Biochemist: What is the target, and what are we starting from?

Structural biologist: A DsrH/TusB family sulfur relay protein from Kangiella, possibly just one domain of it. The binder is a nanobody.

Biochemist: So these are the starting sequences, each numbered sequentially, with no antibody numbering scheme.

Target: MKTLYILNNPQLFNQCSSAMNEEDALLLIENAVLLSDQLEPRPNYFVLEEDLIARGLNNNLEWQTKNYEGFVQLTLDCDKSVSWL

Nanobody: QVQLQESGGGLVQAGGSLRLSCAASGHTISDYAVGWFRQAPGKEREFVGAINLLIDTTSYADSVKDRFTISRDNAKNTVYLEMNNLKPEDTAVYYCAAGRVLINRERLANSYDYWGQGTQVTVSS

Predicted structure:
């Protein structure tokens, strides 16, 4: 079973990552996209492109990006999703 | 461009307490890491503790764990180091440092972009 964790608050990252299994996916949205500048990328880590652009972030650590269409596809590719607020 | 100013140092008897402040100006530091380092005469600079303001986590050197606490006041753009049960071994110049530091790299002095000028802490026996 693969769960998509959707994180919008960077201060909840440690709690969120502790709940994840190795097979799960993480999508950063809203202010959590700031983590993409301080956290090493992983194959299961994603960041919403629209929210990077809105904050003027350059994706210097080369995180995998998704636009809104890609966000929908991630949700469809996972068995369930959890909004980690 | 961030400027950091430490304050609150001084002379204190062993067992006493001090609170150091690290006030930032020029830019908000609310999503930065802030680290405290200290240097005693004739010794290399050593890590004391850090707060990563983006993820709201703290870490401490083993030598100060349970005696020192880092806190923040975002409205004042300031980070504090509360030092309790001070020992003569804590005597040093204390520096604060700030930057966008990789998570798990907060202990490394070379990860920080901005540094204060330091404040002296002297603990008498």
């Amino acid at each position: 079973m693969k769960t998509l964790y959707i994180l919008n608050n960077p201060q909840l990252f440690n709690q969120c990552s502790s709940a994840m299994n190795e097979e799960d996916a993480l999508l950063l949205i809203e202010n959590a996209v700031l983590l993409s500048d301080q956290l090493e990328p992983r194959p299961n880590y994603f960041v919403l492109e629209e929210d990077l652009i809105a904050r003027g972030l350059n994706n210097n650590l080369e995180w995998q990006t998704k636009n809104y269409e890609g966000f929908v596809q991630l949700t469809l590719d996972c068995d369930k999703s959890v909004s980690w607020l | 461009q961030v400027q950091l100013q430490e304050s609150g140092g001084g002379l204190v008897q062993a067992g006493g307490s001090l609170r150091l402040s690290c006030a930032a100006s020029g830019h908000t530091i609310s999503d930065y890491a802030v680290g405290w380092f200290r240097q005693a005469p004739g010794k290399e600079r050593e890590f004391v503790g850090a707060i990563n303001l983006l993820i709201d986590t703290t870490s401490y050197a083993d030598s100060v764990k349970d005696r020192f606490t880092i806190s923040r006041d975002n409205a004042k753009n300031t980070v504090y180091l509360e030092m309790n049960n001070l020992k003569p071994e804590d005597t040093a110049v204390y520096y604060c440092a700030a930057g966008r530091v990789l998570i798990n790299r907060e202990r490394l002095a070379n990860s920080y972009d901005y540094w204060g000028q330091g404040t002296q802490v002297t603990v008498s026996s």

Where is the site?

Structural biologist: Every structure and effect here comes from a computational prediction, and none is measured. The site spans helical stretches around target Pro10 and Leu35, plus an adjoining loop. Target Gln38 hydrogen-bonds with Asn52 of CDR2 and the backbones of Asp31 in CDR1 and Ile103 in CDR3. Leu102 also rests against it, while Leu54 and Asp56 of CDR2 meet the helices.

Biochemist: The best design so far is our template, and all mutations are in the nanobody. What does Ile103→Gln do to the strength of the complex?

Structural biologist: It weakens it, in the prediction. Besides its backbone bond, Ile103 lies against target Gln38 and Leu39, and the mutant cannot be placed reliably. A polar amide may suit that leucine less well in this template.

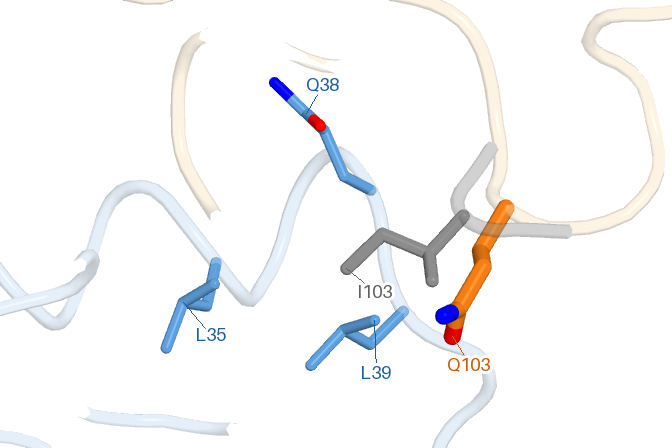
Ile103→Gln near target Leu35, Gln38 and Leu39, with the old side chain gray, the new one orange and target residues blue. These views use one predicted model apiece and draw its polar contacts as dashes; the description keeps to bonds found in a majority of the models.

Biochemist: Do Asp56→His and Thr57→Gln in CDR2 help or hurt?

Structural biologist: They are predicted to be about neutral, so the template stays. Asp56 leans on target Gln11 and Thr57 grazes Asn14. The mutant's placement is uncertain, so its contacts are unknown.

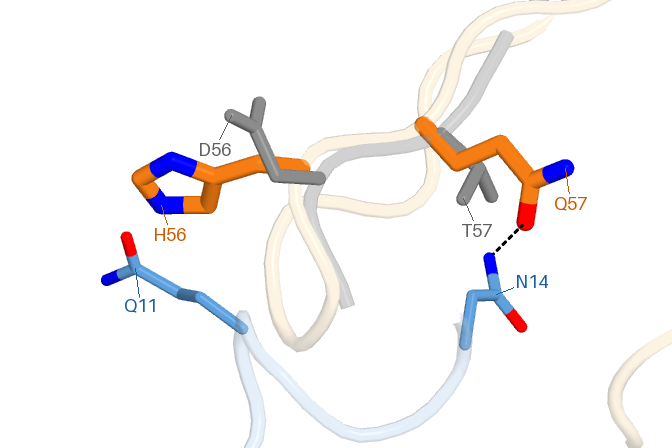
Asp56→His and Thr57→Gln beside target Gln11 and Asn14.

Biochemist: Where does Asn52→Trp with Val101→Ser rank?

Structural biologist: Below the template in predicted binding, with no dependable pose. Tryptophan is probably too bulky to reproduce Asn52's hydrogen bond to target Gln38, though Val101, which skims that residue from CDR3, changes too.

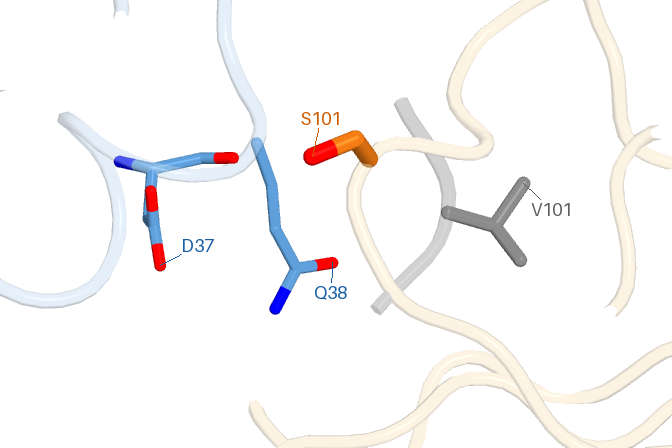
Val101→Ser near target Asp37 and Gln38, with the mutant laid onto the template's pose.

Biochemist: What do Arg100→Gly and Ile103→Leu do to the complex?

Structural biologist: They are expected to weaken it. Arg100 only brushes target Leu34 and Asp37, but glycine could loosen CDR3, and leucine reshapes the contact with Gln38 and Leu39. The pose is too uncertain to say.

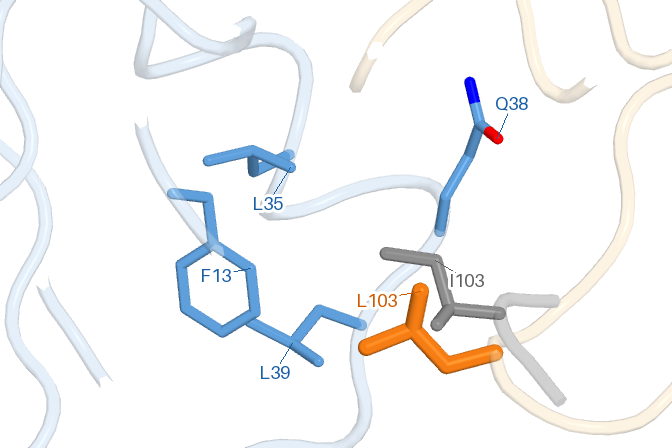
Ile103→Leu near target Leu35, Gln38 and Leu39, with the mutant laid onto the template's pose.

Biochemist: How would you rate Leu53→Phe?

Structural biologist: Neutral in the prediction, and it isn't kept. This CDR2 leucine hardly reaches target Gln11, so a ring may have little to gain or disturb, though its placement is unresolved.

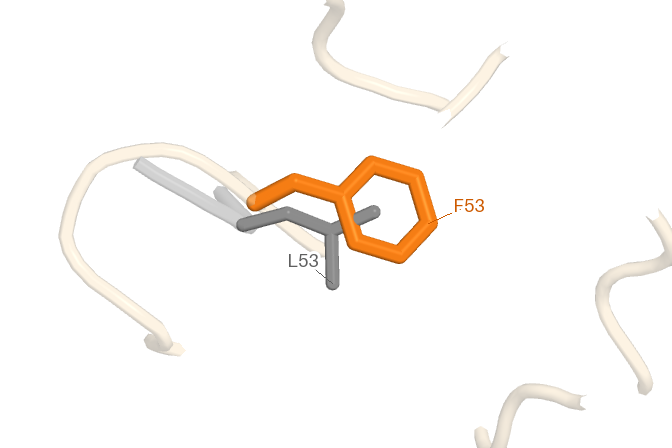
Leu53→Phe, with no target residue close enough to be drawn.

Biochemist: How does Leu54→Ile with Thr57→Gly rank?

Structural biologist: Lower in computed binding. Leu54 nestles among target Pro10, Leu34, Leu35 and Gln38, a largely hydrophobic patch that isoleucine's earlier branch may fit poorly. Glycine also removes a side chain near Asn14, and no trustworthy pose emerges.

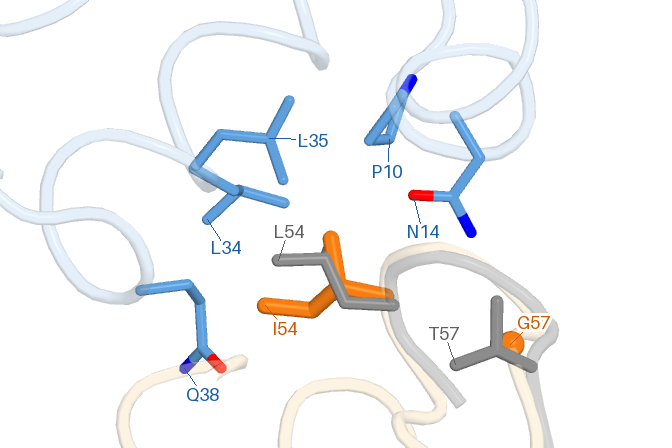
Leu54→Ile and Thr57→Gly among target Pro10, Asn14, Leu34, Leu35 and Gln38.

Biochemist: What happens to the complex with Asp31→Thr and Asp56→Asn?

Structural biologist: It is predicted to strengthen, and both enter the template. Thr31 keeps the backbone bond to target Gln38, Asn56 stays against Gln11, and Val101 gains a backbone bond to Gln38. Shedding two negative charges may suit a site containing Asp37 and Glu40, but neither mutation can claim the credit alone.

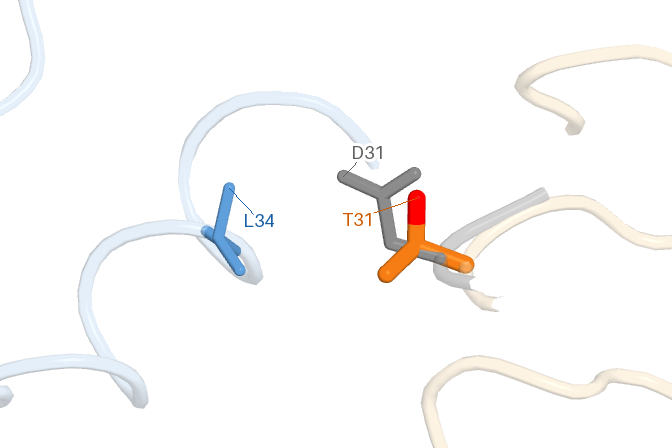
Asp31→Thr beside target Leu34.

Biochemist: Does Ile103→Gln help or hurt on this template?

Structural biologist: It hurts, according to the model. Isoleucine still lies against target Gln38 and Leu39, and with glutamine the nanobody again has no well-defined position.

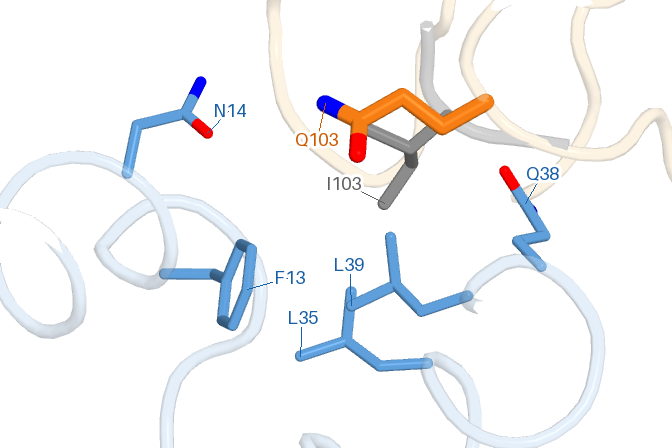
Ile103→Gln near target Phe13, Leu35, Gln38 and Leu39.

Biochemist: Where would you place Thr31→Ser, Ile55→Tyr and Arg100→Lys together?

Structural biologist: Far below the template in predicted binding, without a reliable pose. Arg100 now makes a salt bridge with target Asp37, which lysine may not reproduce. Thr31 bonds through its backbone, so serine seems mild, whereas tyrosine could crowd the surface around Phe13 and Leu35 that Ile55 skims from CDR2.

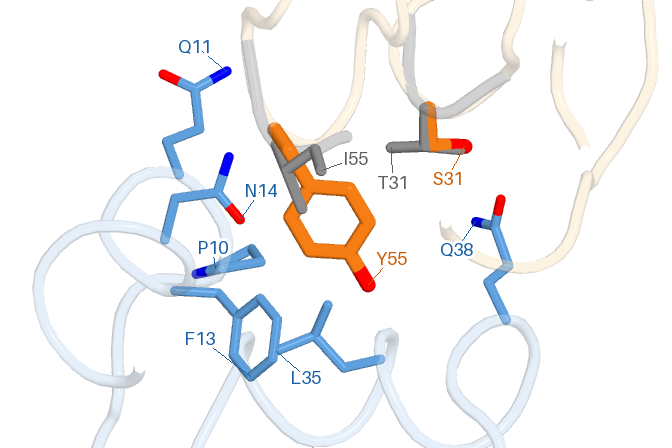
Ile55→Tyr and Thr31→Ser near target Phe13, Leu35 and Gln38, with the mutant laid onto the template's pose.

Biochemist: What does Asn104→Ser in CDR3 do to the complex?

Structural biologist: It strengthens the modelled complex and joins the template. Asn104 has no steady contact, while serine hydrogen-bonds to target Glu40; its short hydroxyl seems well placed for that carboxylate. Asn52 regains its bond to Gln38 and Leu102 settles against Leu39, though Val101's backbone bond goes.

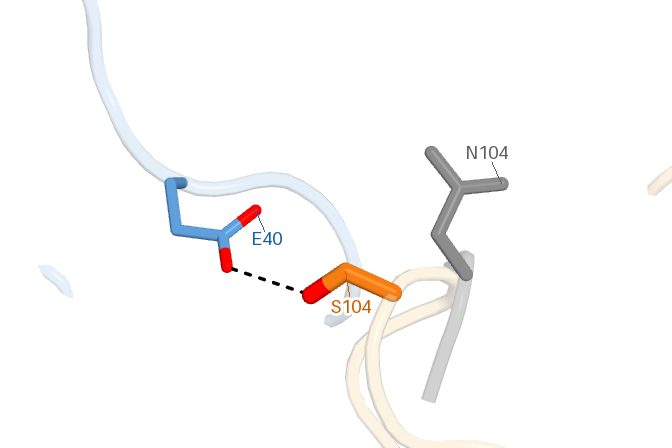
Asn104→Ser beside target Glu40.

Biochemist: How do you rate Ala33→Ser, Ile55→Met and Arg100→Thr?

Structural biologist: They help in the prediction, and all three carry forward. Met55 lies against target Phe13 and Leu35, plausibly because its long, flexible chain reaches hydrophobic surface that isoleucine only grazes. Thr100 trades the salt bridge for simple contact with Asp37. Position 33, in CDR1, has no steady contact either way. Their shares can't be separated.

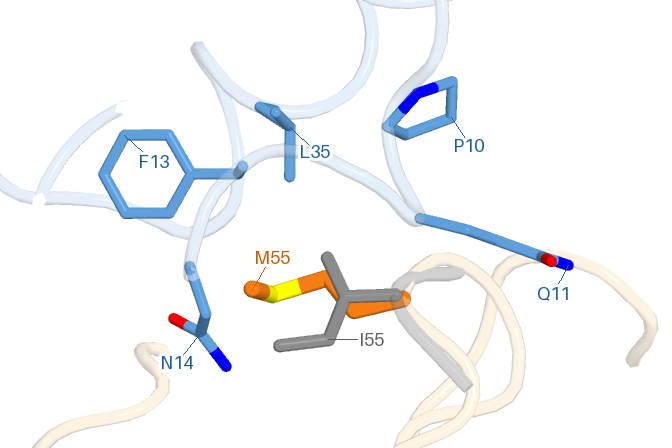
Ile55→Met near target Pro10, Phe13 and Leu35.

Biochemist: Where does Ile103→Gln rank when paired with Glu106→Ile?

Structural biologist: Above the template in predicted binding, so both are adopted. Gln103 keeps the backbone bond and the contacts with target Gln38 and Leu39, while Leu102 leaves Gln38. CDR3 position 106 has no steady contact before or after, so contacts don't explain the gain. Losing another negative charge may help, or the altered surroundings may now suit glutamine.

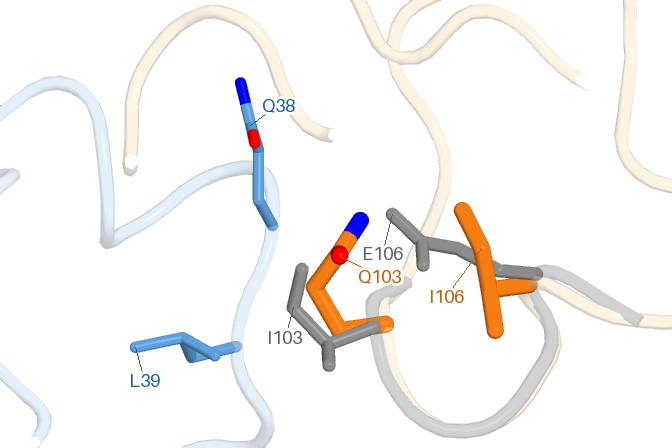
Ile103→Gln and Glu106→Ile, with target Gln38 and Leu39.

Biochemist: What do Leu102→Val and Ser104→Asn do to its strength?

Structural biologist: They greatly weaken the modelled complex. Leu102 lies against target Leu39 and Glu40, whereas the shorter valine makes only glancing contacts. Asn104 brushes Glu40 without serine's hydrogen bond, and Gln103 loses its packing against Gln38.

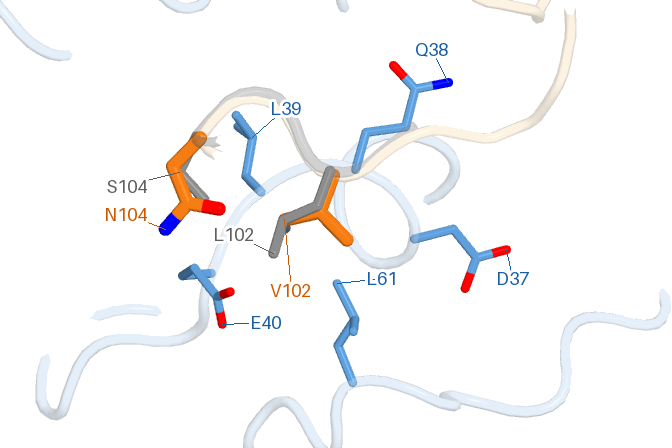
Leu102→Val and Ser104→Asn near target Gln38, Leu39, Glu40 and Leu61.

Biochemist: Is Gln103→Leu helpful, harmful or neutral?

Structural biologist: Harmful, as computed. Leucine retains the backbone bond and the contact with target Leu39, but no longer lies against Gln38, which Leu102 picks up. Glutamine's amide may be the better neighbour for Gln38 in this loop.

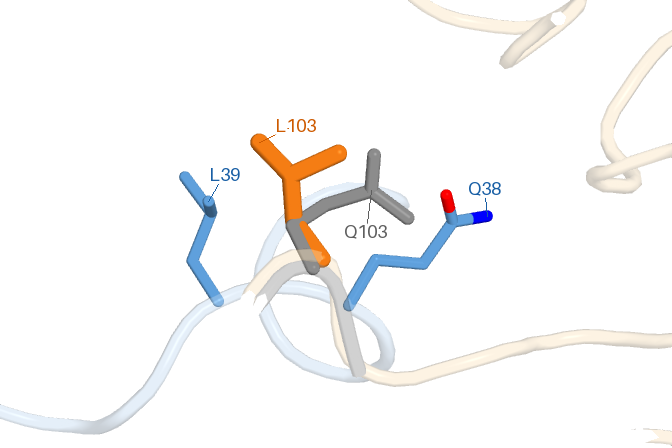
Gln103→Leu beside target Gln38 and Leu39.

Biochemist: How does Leu54→Met compare with the template?

Structural biologist: It falls far below in predicted binding. Methionine keeps the contacts with target Pro10, Leu34 and Leu35 and adds Gln38, so lost contacts can't explain it. Perhaps this patch prefers leucine's particular shape, which would also fit the isoleucine result.

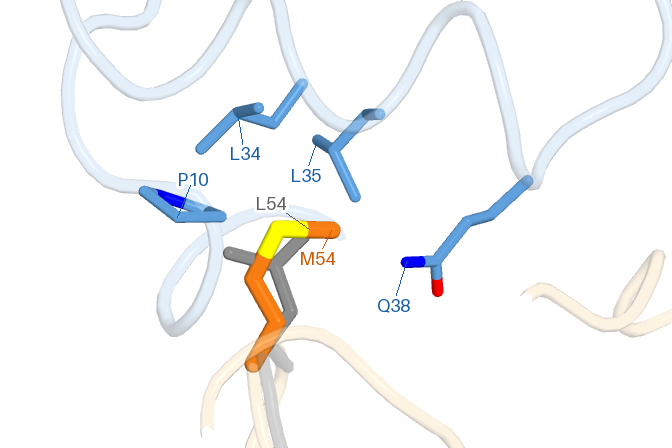
Leu54→Met among target Pro10, Leu34, Leu35 and Gln38.

Biochemist: What happens to the complex with Met55→Ile and Thr100→Arg?

Structural biologist: It is expected to weaken sharply. Ile55 gives up packing against target Phe13 and Leu35 for a backbone bond to Asn14, and Arg100 only skims Leu34 and Asp37, with no salt bridge. Thr57 bonds to Asn14, and Leu54 and Leu102 meet Gln38, but Asn56 loses Gln11 and Gln103 its packing against Gln38. The new contacts apparently don't compensate.

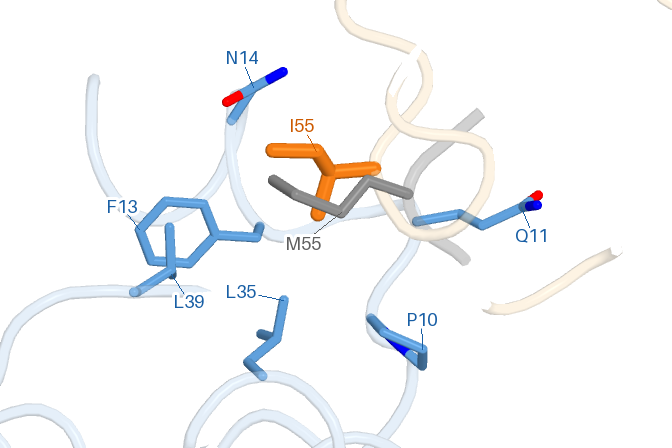
Met55→Ile near target Phe13, Asn14 and Leu35.

Biochemist: Your rating for Leu102→Gly with Ser104→Ala?

Structural biologist: They hurt badly in the prediction, and the pose becomes unreliable. Glycine has no side chain to lay against target Leu39 and Glu40, and alanine no hydroxyl for Glu40, so the hold on that loop probably fails.

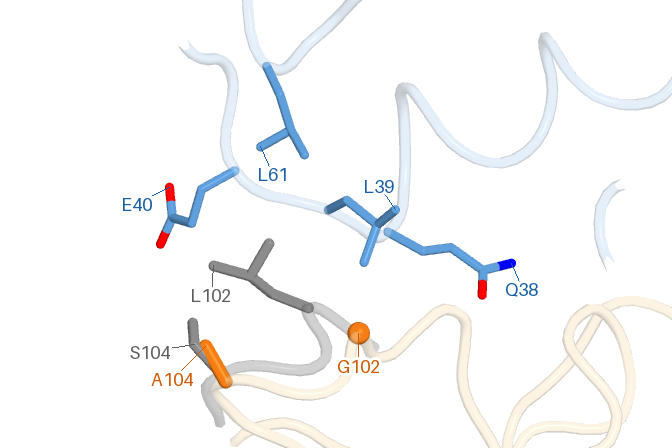
Leu102→Gly and Ser104→Ala near target Leu39, Glu40 and Leu61, with the mutant laid onto the template's pose.

Biochemist: Where does Val101→Thr with Ser104→Gly rank?

Structural biologist: Far below the template in computed binding. Threonine grazes target Gln38 as valine does, but glycine loses the Glu40 bond. Thr100 also stops packing against Asp37, and Gln103 against Gln38, suggesting that CDR3 shifts.

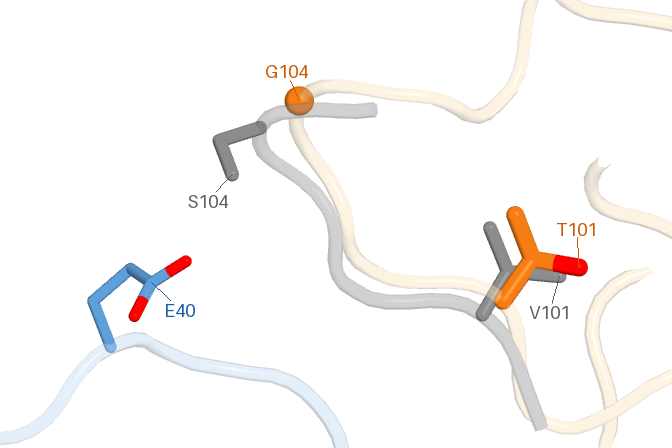
Ser104→Gly and Val101→Thr, with target Glu40.

Biochemist: What does Val101→Gln do to the complex?

Structural biologist: It is predicted to weaken it greatly, although either residue only brushes target Gln38. Leu102 gains Gln38 but loses Glu40, while Thr100 and Gln103 lose their packing against Asp37 and Gln38, respectively. Valine may hold its neighbours in position.

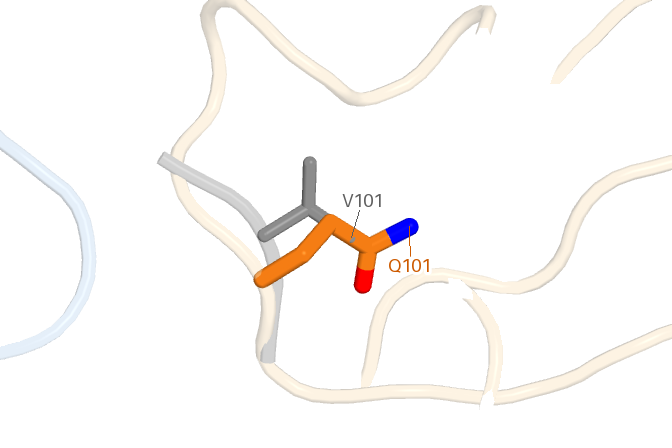
Val101→Gln, with no target residue close enough to be drawn.

Biochemist: Which design is best overall?

Structural biologist: The template carrying Asp31→Thr, Ala33→Ser, Ile55→Met, Asp56→Asn, Arg100→Thr, Ile103→Gln, Asn104→Ser and Glu106→Ile. Its predicted binding is far better than the starting design's, and its interface is confidently modelled.

Its sequence: QVQLQESGGGLVQAGGSLRLSCAASGHTISTYSVGWFRQAPGKEREFVGAINLLMNTTSYADSVKDRFTISRDNAKNTVYLEMNNLKPEDTAVYYCAAGTVLQSRIRLANSYDYWGQGTQVTVSS

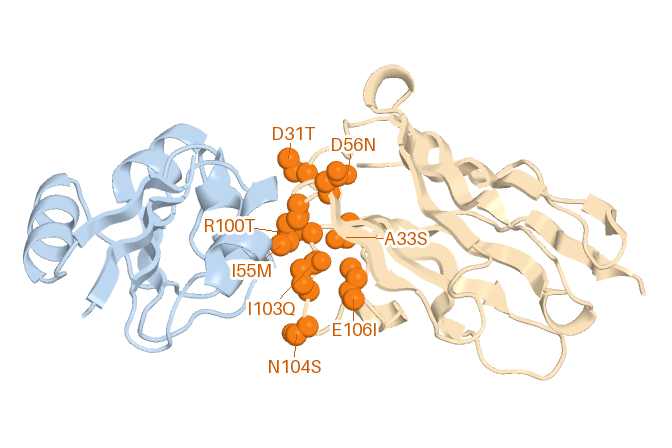
The whole final complex, with the target pale blue, the nanobody pale orange and the side chains that differ from the start as orange spheres.

Biochemist: So what does this target want from a binder?

Structural biologist: The predictions favor surrounding target Gln38 with hydrogen bonds, from Asn52 and the backbones at 31 and 103. On the helices they favor Leu54 against target Pro10, Leu34 and Leu35, a long hydrophobic Met55 against Phe13 and Leu35, and a neutral Asn56 beside Gln11. In CDR3 they favor a compact Thr100 by target Asp37, valine at 101, Leu102 against Leu39 and Glu40, and Ser104's hydroxyl for Glu40. Glutamine suits 103 only in the later setting, alongside Ile106.

They disfavor replacing Leu54 even with similar residues, putting polar side chains at 101, shortening Leu102 or removing Ser104's hydroxyl, though several of those changes appear only in combination. Fewer acidic side chains on the binder may also help.